Scientist: The target is octanoyltransferase: MASSGVRSAGKDLMKLKFTDKGIIDYRDCLNEMLSLIKTSPEGHEIWYLEHPSVFTVGISEKEIKEDPNSDPPIYKTDRGGKITYHGIGQIVFYFMLNLKQTPFKPSELTKKILASTSVAIEDLGLKNNISESDPGLYVNGEKLASIGMRIKSNYSYHGLSLNHDVNLKEFNSINPCGLDVKACNLSKYIDIEQSRLVSVLKETYQNMLKNK

The starting minibinder is: HEEEVIEEVLRKLAEVLKRMEEHGGEGAEKKAIEIYQAYHKKYKEADPELMKKIKKIFVATYRLIRFLLKLQ

Predicted complex (target, then binder):
């Protein structure tokens, strides 16, 4: 199903585009997101992608400093929160939403994304829970998905990362939540192709934005 | 036609691995990703099934690059 849900402006109040960014450098991707929202798009654009191995530190991180020459590199970024990990096998969805056109308040955005994702994973057969103290999806006390957002000029950006089949040793090397909480992979519990998982999540987020 | 593209991808990624052996691993990940992105831009919409095969080759090579870098 290639339908993006994007429609002409007339009587259709929602425009939504999904874009496959492939495997893309973190900093290039961030610059592209900022460039997109500067154009003041009429509707929503959601990107799905993977990043090469990288640690990113958000604005709340006080101890771990940027180190572009480390392996993996550590980049400072403009999202809220502290350090996290991205790597191949982690599906990343970035949400460049026009907050004037969402069916929910901007303050509900992270909650809506997590709740929708939680339901989608449960429908695939895996019970999970949402944590308020360290926002994300958890399975048996281990972090399956992480979320971090930012709002600028009526648009959101950044988003959710879900561990399909990542290098957990690399992920866990820096204790990204600031607590001794380990990450897990969806592939431990569900045998699903990445393209099918992406399709499920695209449908999930399209429905989330329709507002029933 | 598909076989020719796959052989080209394999050749370019094998060159990255050969350079690692001869000159060390600096820039290997970046070069592999640049190769991947060139094919992604060309084939993601034109031939999605071919792009799936290219991605599998890239991911296997990338994981090998990461493993080899950790041995240095």
């Amino acid at each position: 199903m290639a339908s993006s849900g994007v429609r002409s402006a007339g009587k259709d109040l929602m425009k939504l585009k999904f874009t496959d960014k492939g495997i893309i450098d973190y900093r290039d991707c961030l610059n592209e997101m900022l460039s997109l929202i500067k154009t003041s798009p009429e509707g929503h654009e959601i990107w799905y992608l993977e990043h090469p191995s990288v640690f990113t530190v958000g604005i709340s991180e006080k101890e771990i400093k940027e180190d572009p020459n480390s392996d993996p590199p550590i980049y400072k970024t403009d999202r809220g929160g502290k350090i996290t990990y991205h790597g191949i096998g982690q599906i990343v969805f970035y949400f460049m939403l026009n907050l004037k056109q969402t069916p929910f308040k901007p303050s509900e955005l992270t909650k809506k994304i997590l709740a929708s994702t939680s339901v989608a994973i449960e429908d695939l057969g895996l019970k999970n829970n949402i944590s308020e103290s360290d926002p994300g999806l958890y399975v048996n006390g281990e972090k399956l998905a992480s979320i971090g957002m930012r709002i600028k000029s009526n648009y959101s950006y950044h988003g959710l990362s879900l561990n399909h089949d990542v290098n957990l040793k690399e992920f866990n090397s820096i204790n990204p939540c600031g607590l001794d909480v380990k990450a897990c992979n969806l592939s431990k519990y569900i045998d699903i192709e990445q393209s099918r998982l992406v399709s499920v999540l695209k449908e999930t987020y399209q429905n989330m934005l329709k507002n029933k | 036609h598909e076989e020719e593209v796959i052989e080209e991808v394999l050749r370019k990624l094998a060159e990255v691995l050969k350079r690692m052996e001869e000159h060390g691993g600096e820039g290997a990940e970046k070069k592999a990703i640049e190769i991947y992105q060139a094919y992604h831009k060309k084939y993601k919409e034109a031939d999605p099934e071919l792009m799936k095969k290219i991605k599998k080759i890239f991911v296997a090579t990338y994981r090998l690059i990461r493993f080899l870098l950790k041995l240095q």

Colleague: Every structure and change in binding here is predicted, not measured.

Scientist: What does F58->N do to the binder?

Colleague: It is predicted to be highly deleterious. F58 rests against the target's I23, and with asparagine the binder can no longer be placed reliably. A small polar side chain probably cannot replace the ring's hydrophobic contact. The starting design remains the current lead.

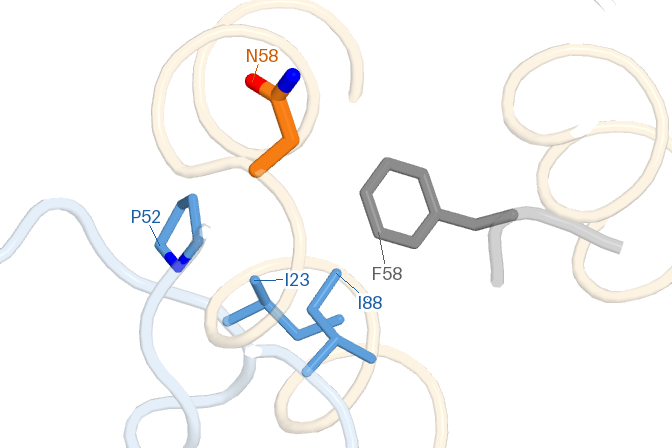
F58->N overlaid on the earlier design's pose near target I23, P52 and I88, with the old side chain gray, the new one orange and target residues blue. Each close-up shows one of several predicted models, with close polar atoms joined by dashes; the text follows the consensus of the predictions, so the two can differ.

Scientist: What about E29->N?

Colleague: Computed binding goes up, and this variant becomes the current lead. The mutation removes a negative charge from helix 2, but neither side chain touches the target consistently, so the contacts don't explain the gain.

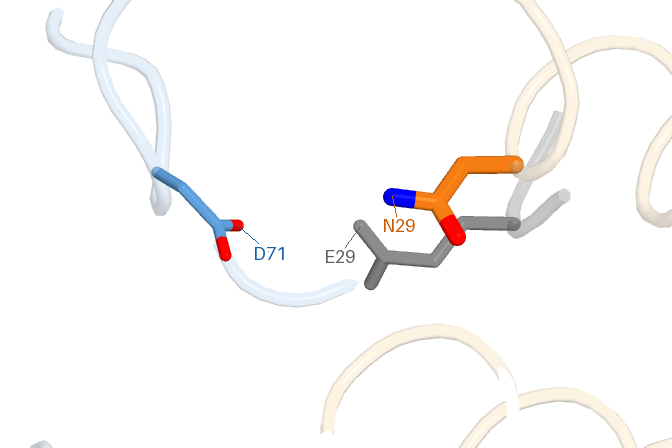
E29->N, shown with target D71.

Scientist: And K55->I + R66->Y?

Colleague: That variant is expected to be a much weaker binder. In helix 3 of the current lead, K55 lies against target I23 and forms a salt bridge with E50, while R66 pairs with target D71 and E170 and hydrogen-bonds to S53. The variant has no dependable binding position. Losing positive charges opposite acidic residues is a likely cause, though neither mutation can be blamed alone.

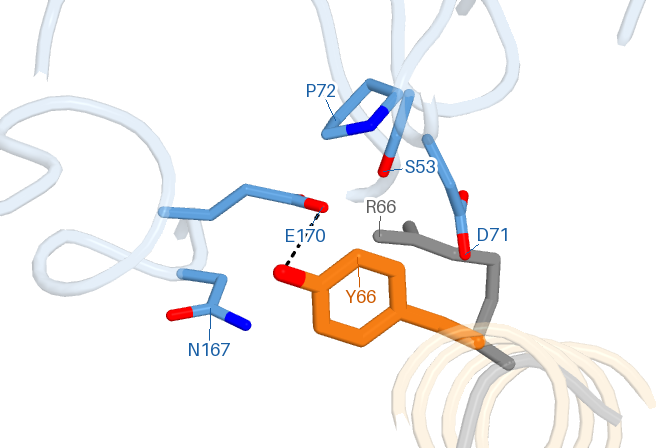
R66->Y among target S53, D71, P72, N167 and E170.

Scientist: How does I33->F fare?

Colleague: It is predicted to be neutral, so I33 stays. Both side chains reach from helix 2 to the target's P52, which suggests the ring simply supplies a similar hydrophobic contact. The binder's H40 also trades a hydrogen bond to target D20's backbone for another to the same residue.

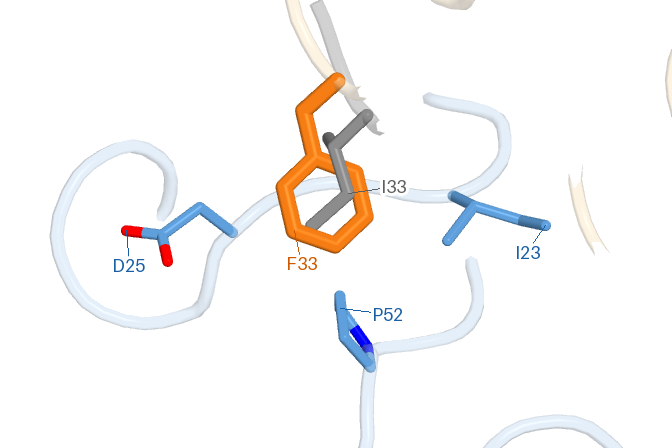
I33->F beside target I23, D25 and P52.

Scientist: What happens with V59->W?

Colleague: Computed binding goes down sharply. In helix 3, valine meets target I88, and tryptophan extends to G89, H164 and D165 as well. The binder's Q37 gains contact with target I23, but its Y36 leaves target G22, and its H40 loses both packing and a backbone hydrogen bond at target D20. The bulky ring may shift the binder enough to loosen helix 2.

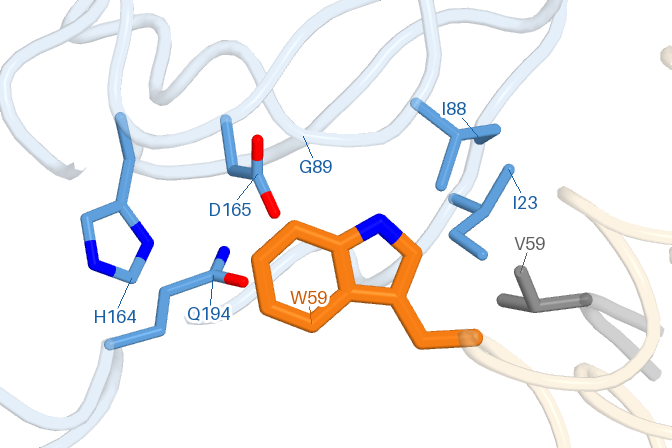
V59->W with target I23, I88, G89, H164, D165 and Q194.

Scientist: What does I33->L give?

Colleague: It is predicted to be beneficial and joins N29 in the current lead. Leucine keeps the contact with target P52 and adds I23 and D25, while the binder's Y36 gains a hydrogen bond to target I23's backbone. Leucine is the same size as isoleucine but branches farther from the main chain, which may fit this surface better.

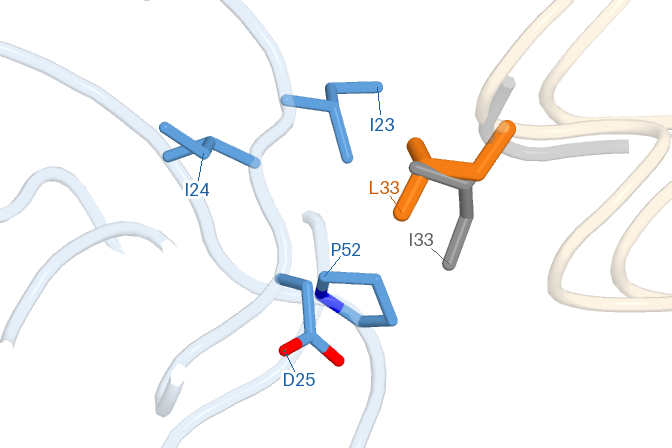
I33->L beside target I23, I24, D25 and P52.

Scientist: How about H40->E + K70->E?

Colleague: Together they are predicted to be very damaging. In helix 2, H40 lies along target D20, K21 and G22, hydrogen-bonding to the backbone of D20 and G22, whereas glutamate only grazes that stretch. In helix 3, K70 just brushes target D71, and its replacement puts a negative charge near target E170. The binder's Y36 and Q37 also lose backbone hydrogen bonds, although its R63 gains one to target D165. Lost bonds and repulsion could both contribute, but their effects can't be separated.

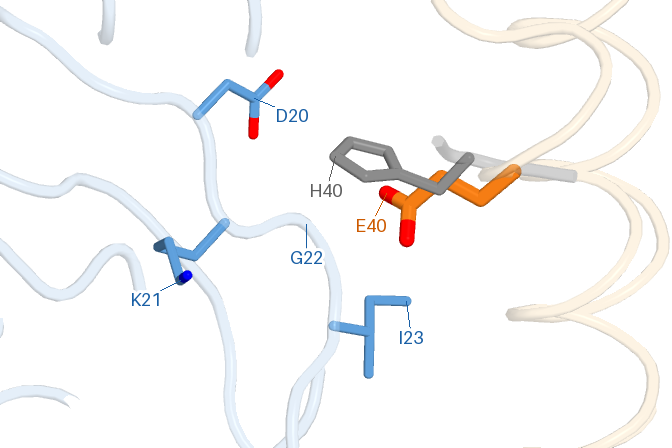
H40->E alongside target D20, K21, G22 and I23.

Scientist: And L33->E?

Colleague: Computed binding drops steeply. Glutamate contacts target I24 and D25 and even bonds to D25's backbone, but it gives up I23 and P52 and brings its charge close to D25 and D28. The binder's Y36, H40 and K55 lose hydrogen bonds too. Repulsion and lost hydrophobic contact probably outweigh the new bond.

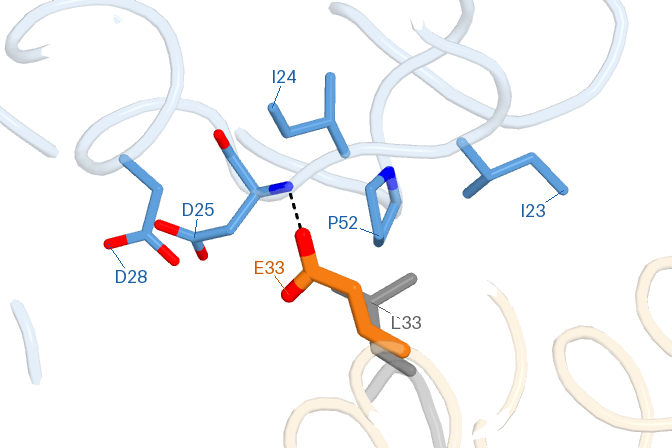
L33->E with target I23, I24, D25, D28 and P52.

Scientist: What comes of F58->Y + R63->G?

Colleague: This variant is expected to be a stronger binder, and both helix 3 mutations enter the current lead. Tyrosine keeps an aromatic ring against target I23. R63 only skims target I88, and glycine makes no lasting contact. Meanwhile, the binder's L33 exchanges target P52 for I24. These small shifts don't clearly explain the gain, and neither mutation can take the credit alone.

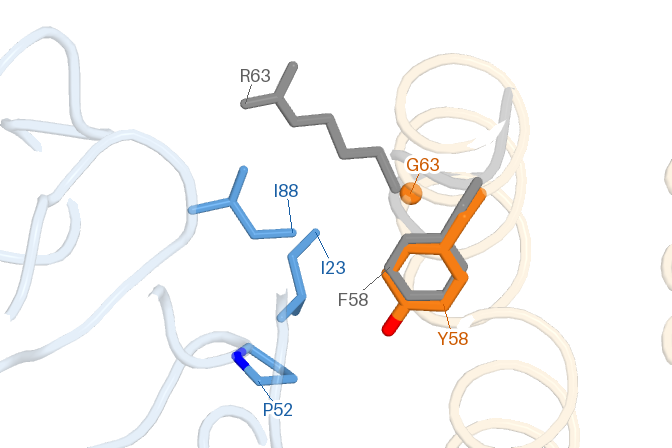
F58->Y + R63->G near target I23, P52 and I88.

Scientist: What about L33->N + V59->P?

Colleague: The pair is predicted to be strongly deleterious. L33 covers target I23, I24 and D25, and V59 touches target I88, but no trustworthy arrangement of the complex emerges for the variant. Asparagine makes a hydrophobic position polar, and proline may distort helix 3. Either or both could be responsible.

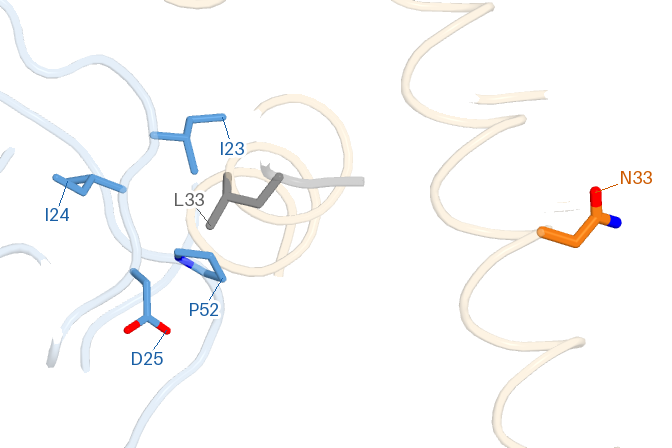
L33->N overlaid on the earlier design's pose, with target I23, I24, D25 and P52.

Scientist: How does E15->Q compare?

Colleague: Computed binding is essentially unchanged, and the current lead keeps E15. This helix 1 position has no persistent target contact with either residue, which probably explains why its charge matters little.

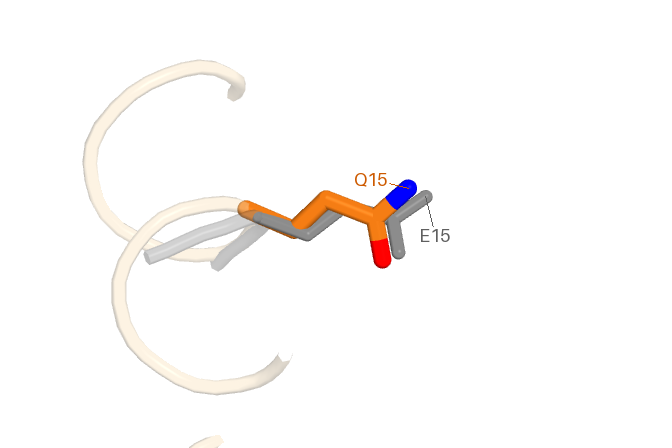
E15->Q, with no target residue close enough to draw.

Scientist: And L33->A?

Colleague: A far weaker binder is expected. Alanine loses leucine's contacts with target I23, I24 and D25, presumably because a methyl group is too short, and the binder's Y36 loses its bond to target I23's backbone. Target D28 gains a salt bridge with the binder's K30, but also has the binder's like-charged E34 nearby.

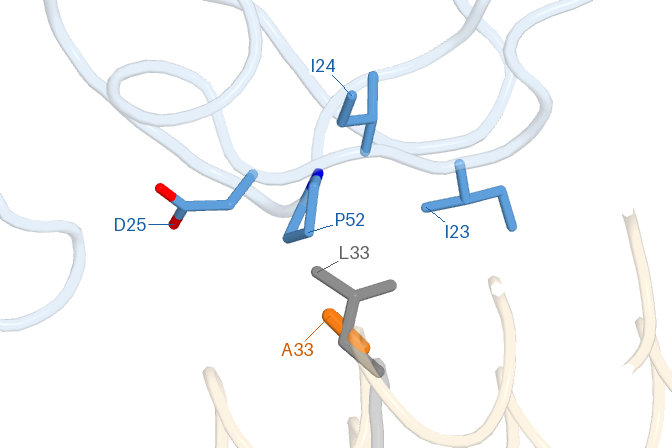
L33->A beside target I23, I24, D25 and P52.

Scientist: What does L33->F do?

Colleague: It is predicted to be severely damaging. The ring touches target D25 and P52 but misses I23 and I24, and the binder's H40 loses its bond to target G22's backbone. Phenylalanine is tolerated in place of isoleucine in the earlier design, but here it replaces leucine in an improved one. Shape seems to matter as well as hydrophobicity.

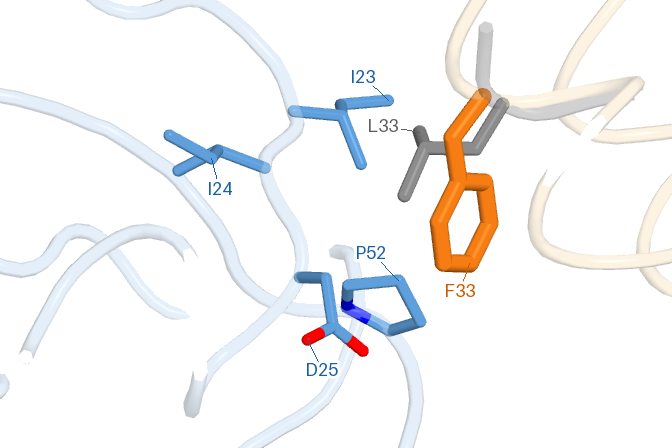
L33->F beside target I23, I24, D25 and P52.

Scientist: What is the effect of K55->D?

Colleague: Computed binding falls a long way. Aspartate still touches target I23, but the salt bridge with E50 is gone, and the binder's Y36 loses contact with target G22. This single mutation suggests that lysine's charge and reach matter here.

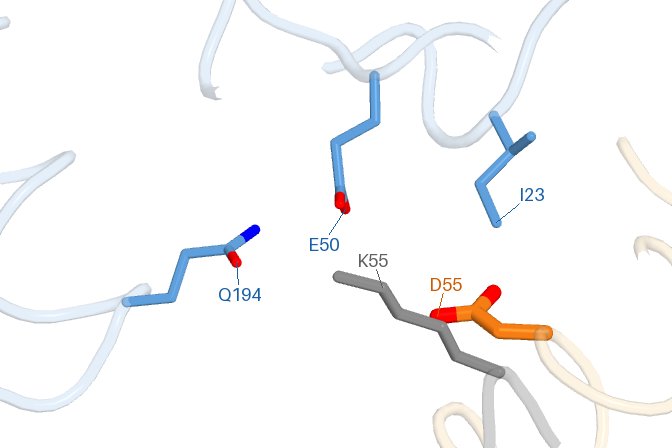
K55->D with target I23, E50 and Q194.

Scientist: And Y36->H?

Colleague: It is expected to give a weaker binder, so Y36 stays. From helix 2, tyrosine covers target G22 and I23 and bonds to I23's backbone, while histidine retains only the packing against I23. The binder's Q37 and H40 also lose contacts around target K21, though its Y58 gains one with target I88. The shorter ring probably cannot reach as far as tyrosine's hydroxyl.

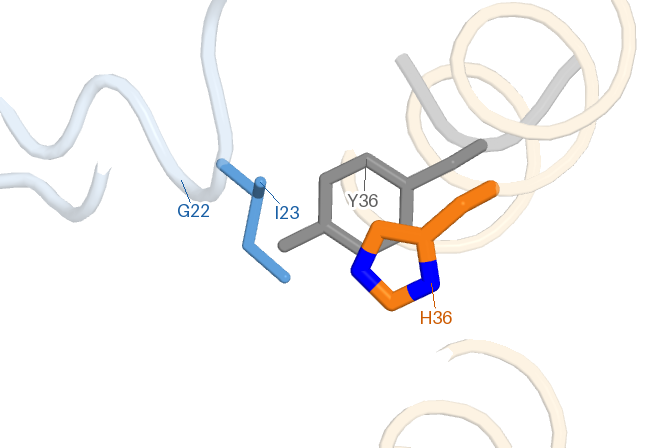
Y36->H next to target G22 and I23.

Scientist: Which design is best overall?

Colleague: The one carrying E29->N + I33->L + F58->Y + R63->G, which is expected to be a much stronger binder than the starting design: HEEEVIEEVLRKLAEVLKRMEEHGGEGANKKALEIYQAYHKKYKEADPELMKKIKKIYVATYGLIRFLLKLQ

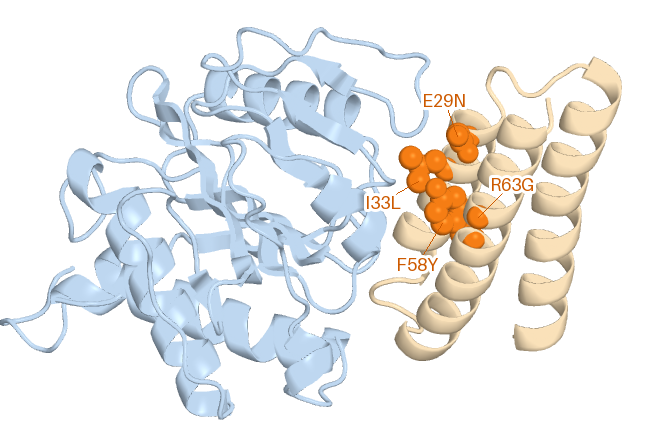
The final complex, with the target pale blue, the binder pale orange and side chains that differ from the start as orange spheres.

Scientist: What does this target want from a binder?

Colleague: The predictions favor helix 2 lying closely along target residues D20 to D25. Leucine is the best residue tried at binder position 33, and Y36, Q37 and H40, with K44 in the following loop, supply hydrogen bonds to the target's backbone.

On helix 3, they favor an aromatic ring at 58 against target I23 and a compact hydrophobic residue at 59 against target I88. The binder's Y62, never varied, covers target P52 and I88. Positive side chains face the acidic residues: K55 pairs with target E50, and R66 with target D71 and E170, though R66's contribution is never isolated. N29 and the Y58 and G63 pair are also favored, for reasons the contacts leave open.

The predictions argue against an acidic, tiny or aromatic replacement for L33, histidine at 36, aspartate at 55, asparagine at 58 and tryptophan at 59. Glutamates at 40 and 70, asparagine at 33 and proline at 59 are suspect only from paired mutations. Extra contacts appear to be a poor trade when they cost helix 2 its hydrogen bonds to the target's backbone.